# Designing a minibinder for FliS

The target is the flagellar secretion chaperone FliS from a Planctomycetota bacterium.

Target sequence: MSYTNVATNYRRNAILNASPEKLVILLYEGAIQKLERAKIQLGTPGQTHSPEVGENLGKAMAIIGELRASLDFEKGKDIAKQLDGLYEFCIDQIHHANVQRIPEALQPTIKVMKTLKEAWDEIVPA

Starting binder sequence: MKKYLDVIYYLVLLEKIFKVVVQLASDYNKYFSPRYVLRFLIVLYKAIEEAKEILKENDDEKNKDYKERLDKLEEEVEKEIDEVKEELD

Structure prediction before any mutation:
């Protein structure tokens, strides 16, 4: 049994047992990880045009899309609208980074995700 | 009581949203134009007013700290709106 299998099972169990707030944190961590990996690949000679960049950016977009789909506009009203607008900005910038293949184009998105994650970290104790 | 819990969660989110909008406007204005910034700030102001109305409906002493934080945040948002409007002129 490899350490990879144990880590994968641990993550699955954490997701299945997570409160809604903890699930949001896990999604943020996933999206940030994919964005940072893609940014490194874009800045590495020989990897800038690799399909792995597109895969990581696609996964980040999917996670942010899930965050958008989870928004409750009836309860959240204008704050849900704000988050949706920021998520839309993030998705637009990921698409542009994928087309431009420029690592700096991802930095605004990474900043948004990390700063919003700080709010969830304050709300949900570790 | 659920409305009070929602205000606590939203207060922290509102503060972080303001922080990131200001940082994007300052450090990444190529990607986050003044018109975009103004749009987010106006919606943010409306969200702060909604949170204040929720606190007003429930007069609990615990809410004094939250009200002060919302009032302070609102002042900062208003100042930023005025500054951004001047850039658009």
């Amino acid at each position: 049994m490899s350490y990879t299998n144990v880590a994968t099972n641990y993550r699955r169990n954490a997701i299945l047992n997570a409160s809604p707030e903890k699930l949001v944190i896990l999604l943020y961590e996933g999206a940030i990880q994919k964005l940072e990996r893609a940014k490194i690949q874009l800045g590495t000679p020989g990897q800038t045009h690799s399909p792995e960049v597109g895969e990581n950016l696609g996964k980040a977009m999917a996670i942010i899309g899930e965050l958008r789909a989870s928004l409750d506009f009836e309860k959240g009203k204008d704050i849900a609208k704000q988050l949706d607008g920021l998520y839309e900005f993030c998705i637009d910038q990921i698409h542009h980074a994928n087309v431009q293949r420029i690592p700096e184009a991802l930095q605004p998105t990474i900043k948004v995700m990390k700063t919003l994650k700080e709010a969830w970290d304050e709300i949900v104790p570790a | 009581m659920k409305k009070y819990l929602d205000v606590i969660y939203y207060l922290v989110l509102l503060e972080k949203i303001f922080k990131v909008v200001v940082q994007l406007a300052s450090d990444y204005n190529k990607y986050f134009s003044p018109r975009y910034v103004l749009r987010f700030l106006i919606v943010l102001y409306k969200a702060i007013e909604e949170a204040k109305e929720i606190l007003k409906e429930n007069d609990d002493e615990k809410n004094k700290d939250y009200k002060e934080r919302l009032d302070k945040l609102e002042e900062e948002v208003e100042k930023e709106i005025d500054e951004v409007k001047e850039e658009l002129d």

All structures and outcomes here come from computational predictions of the binding interface, not from measurements.

## Step 1: S33P

Does S33P make the binder less sticky toward the target? No, it is predicted to be much stickier. Neither residue touches the target steadily at this loop position, so contacts do not explain the gain, though proline may stiffen the loop. This variant becomes the reference, the best design so far, on which further substitutions are made.

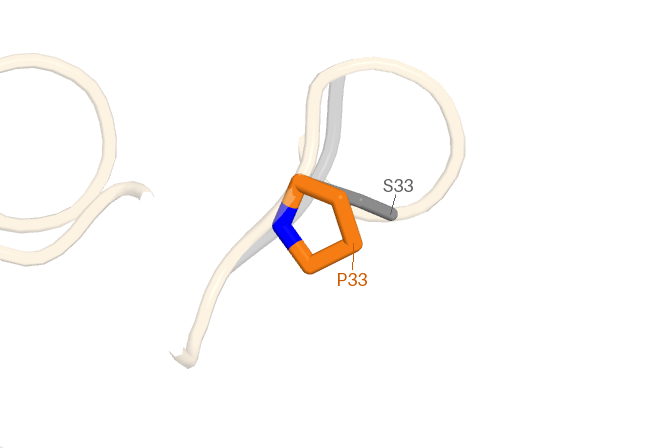
S33P, with no target residue near enough to draw; close-ups show old side chains in gray, new ones in orange and target residues in blue. Dashes in these pictures mark polar contacts in a single prediction; a bond that most other predictions lack is treated as absent in the text.

## Step 2: K19R

What does K19R do to binding? It weakens predicted binding. In the binder's first helix, arginine keeps lysine's salt bridge to target E118 but stops resting on target T115. Contacts with target K77, D78 and I79 also lapse elsewhere, suggesting that the bulkier group shifts the fit. K19 stays.

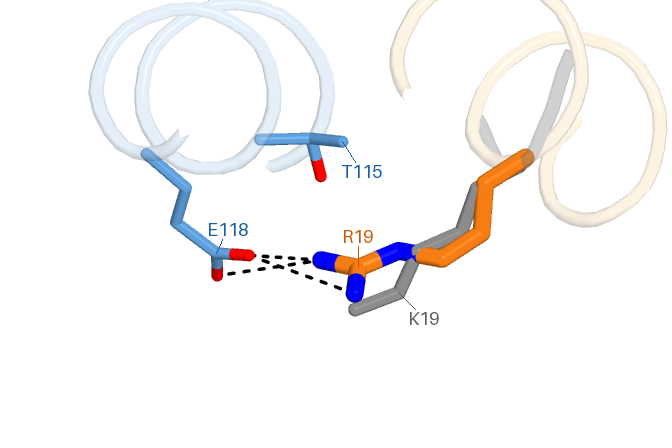
K19R beside target T115 and E118.

## Step 3: K16M and F40Y

Do K16M and F40Y compromise binding relative to the reference? Yes, severely in the prediction, which finds no reliable bound arrangement. Methionine cannot form the salt bridges from first-helix K16 to target E118 and E122. Tyrosine adds a hydroxyl where second-helix F40 lay against target G85 and L86. Either could be responsible, and both are discarded.

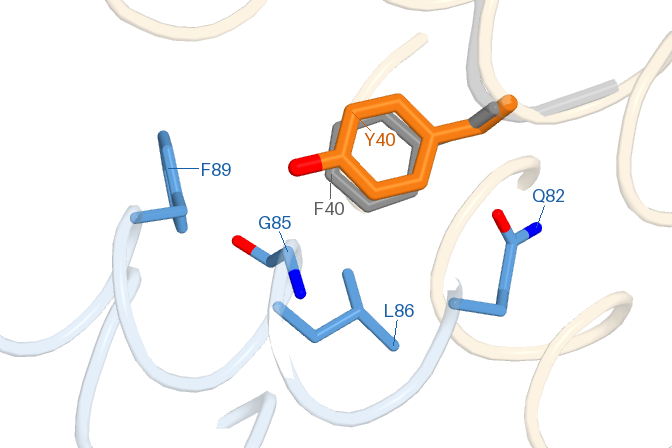
F40Y near target Q82, G85, L86 and F89.

## Step 4: K19E and Y28R

Do K19E and Y28R improve complementarity with the target? No, modelled binding worsens. E19 still touches target T115, but places a negative charge beside target E118, its former salt-bridge partner. In the binder's loop, R28 gives up the tyrosine's packing on target Q107 and P108. Both losses are plausible causes, and neither substitution is kept.

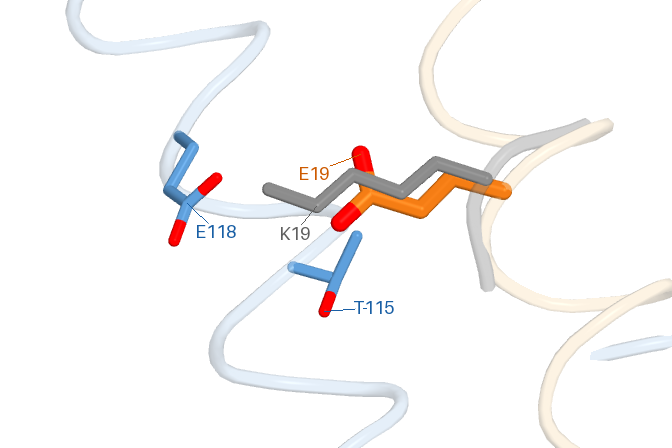
K19E beside target T115 and E118.

## Step 5: Y10Q

With Y10Q, is the binder less sticky? No, it is expected to be stickier. This first-helix position touches target I79 before and after, so an aromatic ring seems unnecessary. The contacts offer no clear reason for the gain, and binder K16 even loses its salt bridge to target E122. Q10 joins the reference.

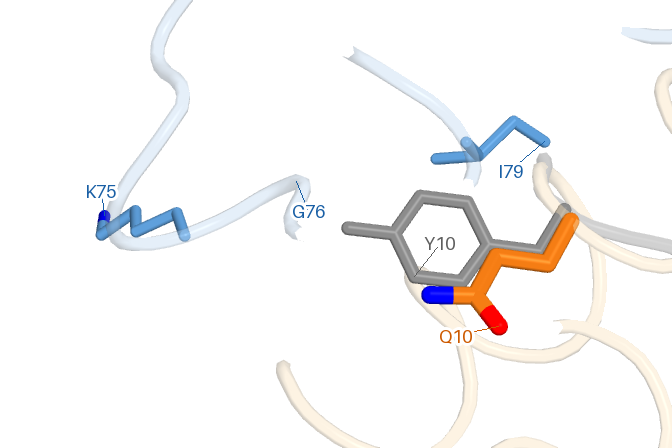
Y10Q near target K75, G76 and I79.

## Step 6: K2P and V12I

How do K2P and V12I affect binding? They strengthen it in the prediction. Proline removes a positive charge near target K75 from the binder's opening loop. In the first helix, isoleucine keeps valine's contacts with target A119, E122 and I123 while adding nonpolar bulk. Less repulsion or snugger packing could account for the result, and both carry forward.

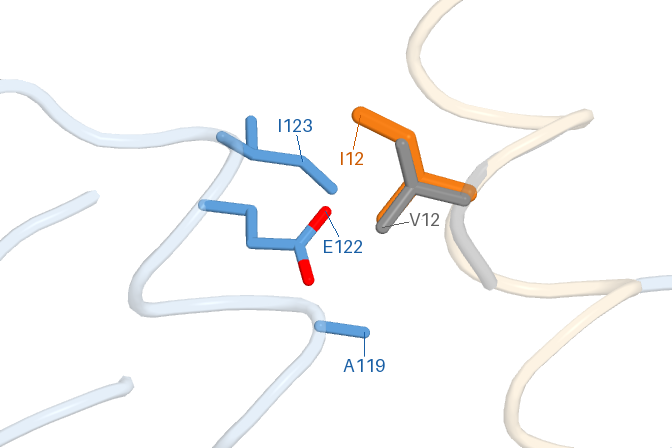
V12I against target A119, E122 and I123.

## Step 7: L13Y and K19R

Is binding compromised by L13Y with K19R? Yes, computed binding falls sharply. In the first helix, tyrosine trades leucine's contact with target I79 for target L83 and L116, and hydrogen-bonds to target W120. R19 again loses target T115. Since K19R was unfavorable alone, tyrosine's share is uncertain, but its new contacts do not rescue the pair. Both are dropped.

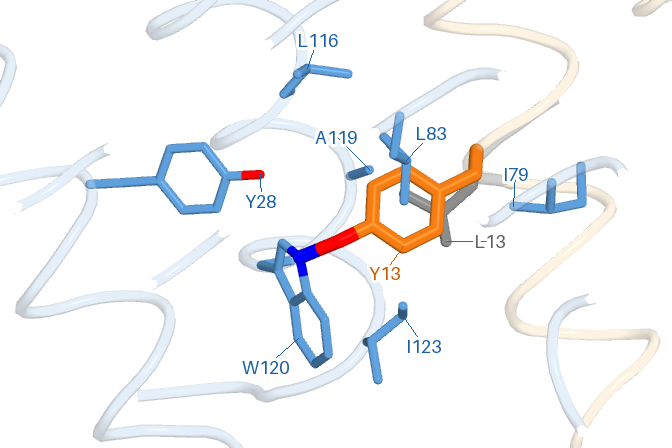
L13Y among target I79, L83, L116, A119 and W120.

## Step 8: I17F and Q23D

Do I17F and Q23D give a better fit to the target? Yes, predicted binding improves. Both lie in the first helix. Isoleucine touched target Q82 and L86, while phenylalanine also reaches I79, L83 and L116, apparently filling a hydrophobic pocket. Aspartate turns a glancing contact with target K111 into a salt bridge. Both enter the reference, although binder K19 loses its bridge to target E118.

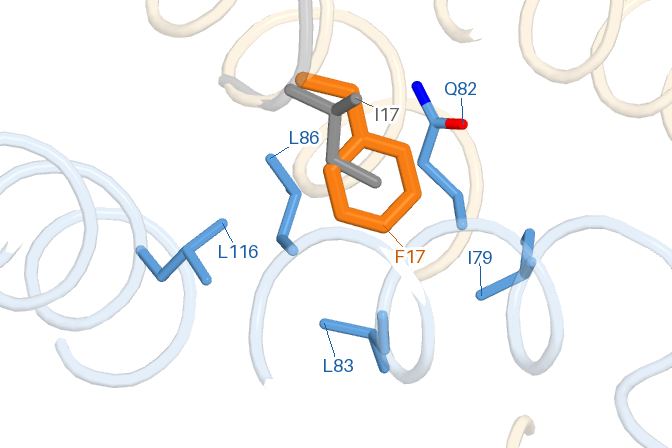
I17F among target I79, Q82, L83, L86 and L116.

## Step 9: M1L and Y28E

Do M1L and Y28E leave the binder less sticky? Yes, far less by prediction, and its placement becomes uncertain. The binder's terminal M1 had touched target S70, and Y28 had covered target Q107, P108 and K111. Glutamate lacks that broad ring, but the effect of leucine cannot be separated out. The reference stands.

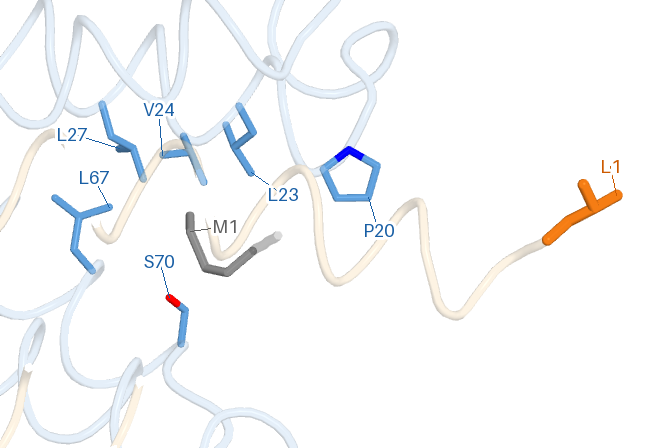
M1L, laid onto the earlier design's pose, near target P20, V24, L67 and S70.

## Step 10: F17Y and F32W

What happens to binding with F17Y and F32W? It is predicted to weaken greatly, with no trustworthy docked structure. Tyrosine would bring a hydroxyl into the mostly nonpolar pocket around target L83, L86 and L116. Tryptophan enlarges a loop residue that rested on target F89. Buried polarity or crowding may be the cause, and both phenylalanines stay.

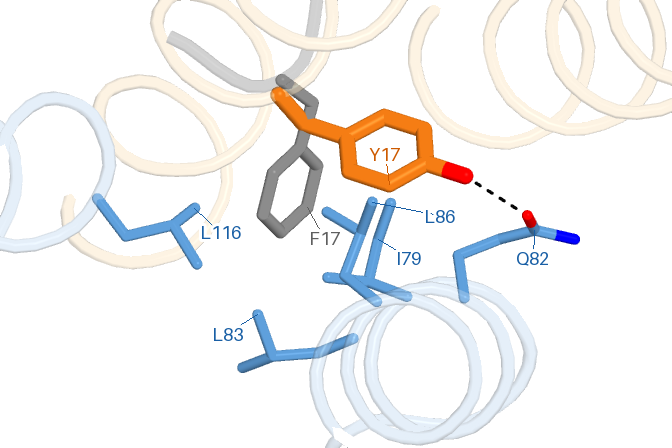
F17Y among target I79, Q82, L83, L86 and L116.

## Step 11: Y31W and V43T

Do Y31W and V43T compromise binding? No, predicted binding roughly matches the reference. The loop tryptophan meets target Q93, E104, A105 and P108, just as tyrosine did. In the second helix, threonine resembles valine in shape and keeps its contacts with target D78, K81 and Q82. Without a clear gain, neither is adopted.

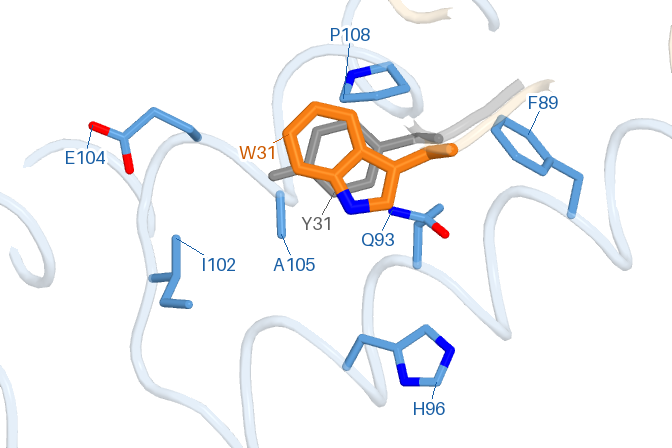
Y31W near target Q93, E104, A105 and P108.

## Step 12: K16Q

Does K16Q improve complementarity? No, modelled binding is much worse, and no convincing complex emerges. Lysine lay along target T115 and A119 and formed salt bridges with target E118 and E122. Glutamine is shorter and neutral. Together with the earlier pair containing K16M, this suggests that the acidic patch needs a positive partner. K16 remains.

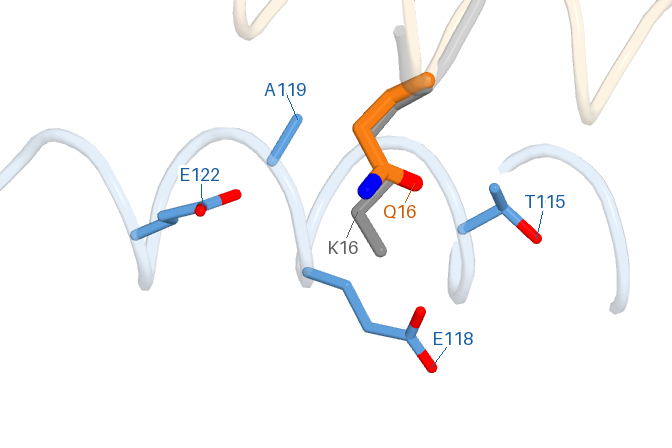
K16Q facing target T115, E118, A119 and E122.

## Step 13: D23N and F40L

Is the binder less sticky with D23N and F40L? Yes, the prediction is far poorer and cannot place the binder with confidence. Asparagine removes the charge that paired with target K111, while leucine replaces the flat ring over target Q82, G85 and L86. Either loss could matter, and the pair is set aside.

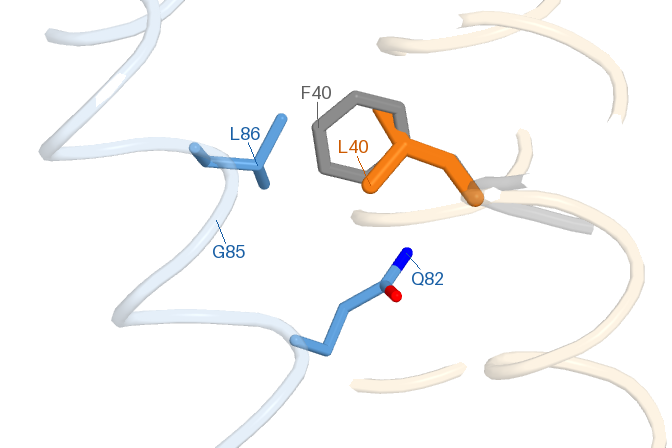
F40L beside target Q82, G85 and L86.

## Step 14: P2L and L24F

What do P2L and L24F do to binding? They greatly weaken computed binding, leaving the bound position in doubt. Binder P2 has by now settled against target W120, and first-helix L24 against target P108 and V112. Leucine may loosen the opening loop, or phenylalanine may crowd its site. Neither is retained.

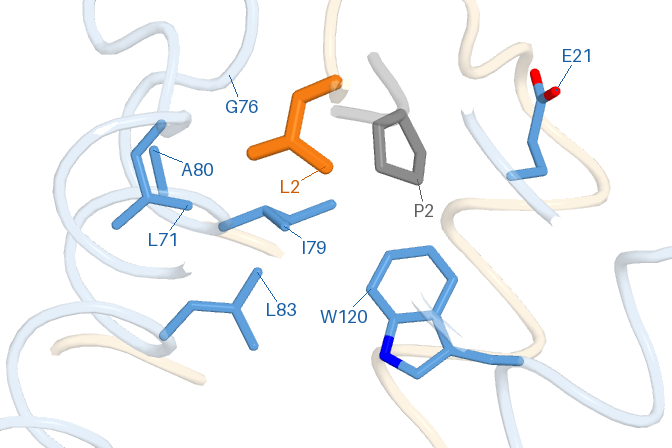
P2L, laid onto the earlier design's pose, near target E21, L71 and W120.

## Step 15: P2F and A47L

Do P2F and A47L set binding back? Yes, the predicted setback is large. F2 keeps proline's contact with target W120 and adds target E21 and V24. Second-helix L47 extends beyond target D78 to I79. Meanwhile, binder F17, V43 and E50 lose target I79, K81 and K77, respectively. The added bulk may displace established contacts, and the reference is unchanged.

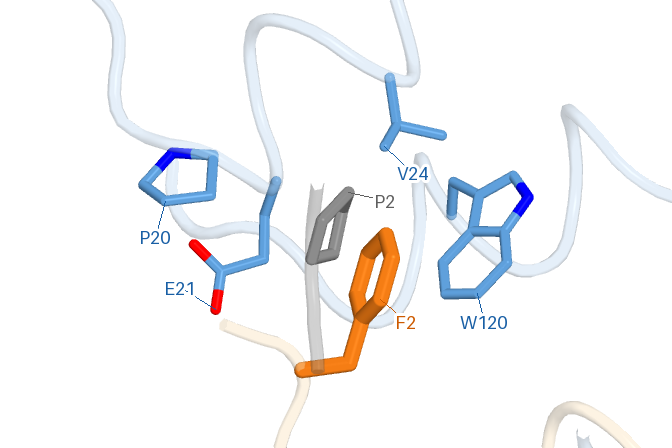
P2F near target P20, E21, V24 and W120.

## Step 16: L5A and Q10S

Do L5A and Q10S help the surfaces fit together? No, expected binding is far worse. Loop position 5 has no steady target contact with either residue, and serine only grazes target I79, where glutamine packed. Binder M1 and P2 also lose target S70 and W120, so the smaller side chains may leave the opening loop unsupported. Both are dropped.

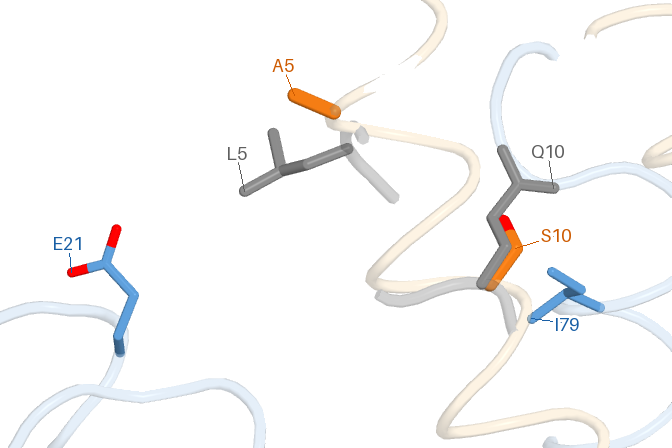
Q10S and L5A with target E21 and I79.

## Step 17: Y9G and F40H

With Y9G and F40H, does the binder lose stickiness? No, it is predicted to gain some. First-helix G9 gives up most of tyrosine's contact with target I123. Histidine keeps a ring against target G85 and L86, retains the backbone hydrogen bond to target Q82 and adds a side-chain one. Binder M1 and L44 gain backbone hydrogen bonds to target S70 and Q82, respectively. The new bonds may explain the improvement, and both substitutions join the reference.

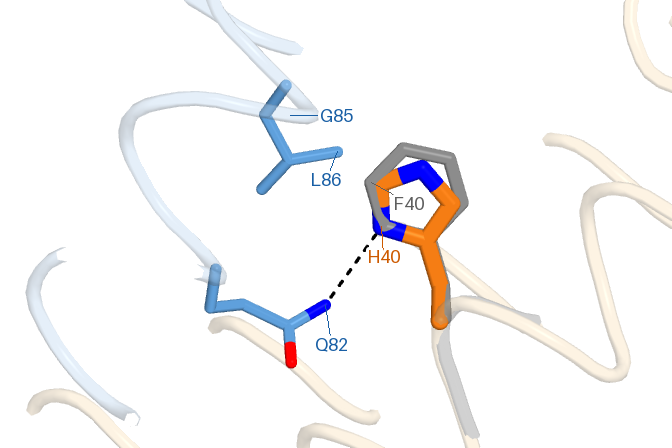
F40H beside target Q82, G85 and L86.

## Step 18: V21I

What does V21I do to binding? Nothing notable, as predicted binding holds steady. Both side chains only brush target Q82 from the first helix. Binder H40 loses its hydrogen bonds to that residue without an evident penalty, which cautions against crediting them too heavily. V21 stays.

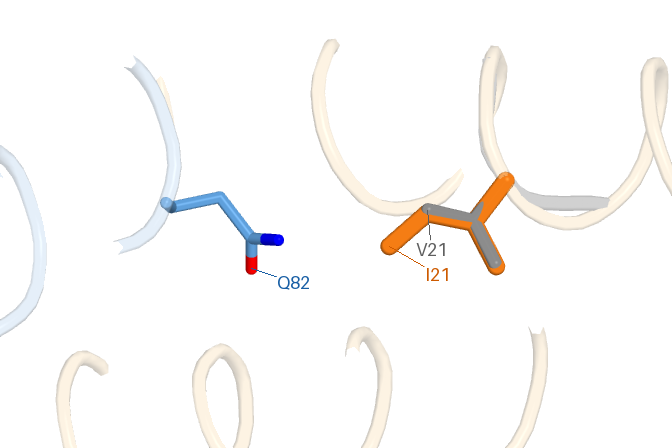
V21I near target Q82.

## Step 19: V20I and Y36M

Do V20I and Y36M compromise binding? No, the modelled result is about level with the reference. First-helix I20 keeps valine's contacts with target L86, V112 and T115 and adds L116. Second-helix M36 reaches target F89, which tyrosine did not steadily touch. The extra packing brings no clear benefit, so neither is kept.

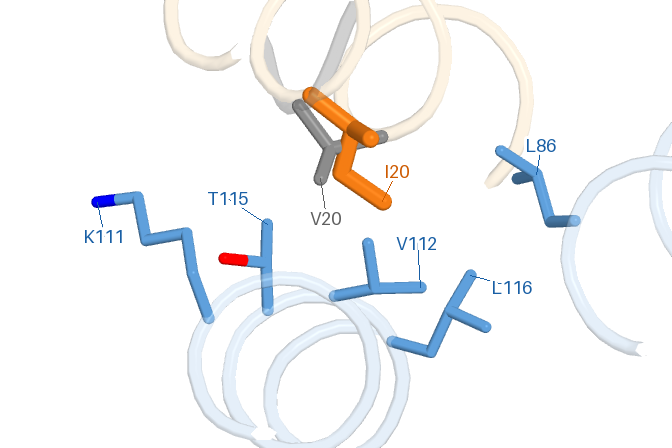
V20I among target L86, K111, V112, T115 and L116.

## What FliS wants from a binder

The best design comes from step 17 and carries K2P, Y9G, Y10Q, V12I, I17F, Q23D, S33P and F40H. Its interface is confidently modelled, and its predicted binding is far better than that of the starting design.

Final binder sequence: MPKYLDVIGQLILLEKFFKVVVDLASDYNKYFPPRYVLRHLIVLYKAIEEAKEILKENDDEKNKDYKERLDKLEEEVEKEIDEVKEELD

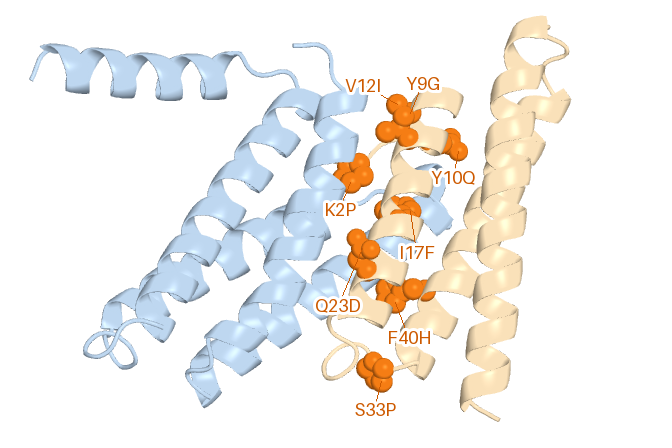
The final complex, with the target in pale blue, the binder in pale orange and side chains that differ from the start as orange spheres.

The predictions favor a nonpolar face on the binder's first helix: F17 in the pocket of target I79, L83, L86 and L116, flanked by aliphatic I12, L13, V20 and L24. Around it, they favor a positive residue at 16 for target E118, a negative one at 23 for target K111, and lysine over arginine at 19.

Beyond that helix, the favored binder has aromatic residues at 28, 31 and 32 covering the region of target F89 and P108, and histidine at 40 beside target Q82, G85 and L86. Proline is favored at 33 and, with less direct evidence, at 2. Glutamine suits position 10.

The clearest things to avoid are neutralizing K16 and swapping K19 for arginine. Paired substitutions also caution against replacing the ring at 28 with a charge, adding a hydroxyl at 17, shrinking 5 and 10 together, or adding bulk at 2, 13, 24 or 47. On this surface, more contacts do not reliably mean stronger predicted binding.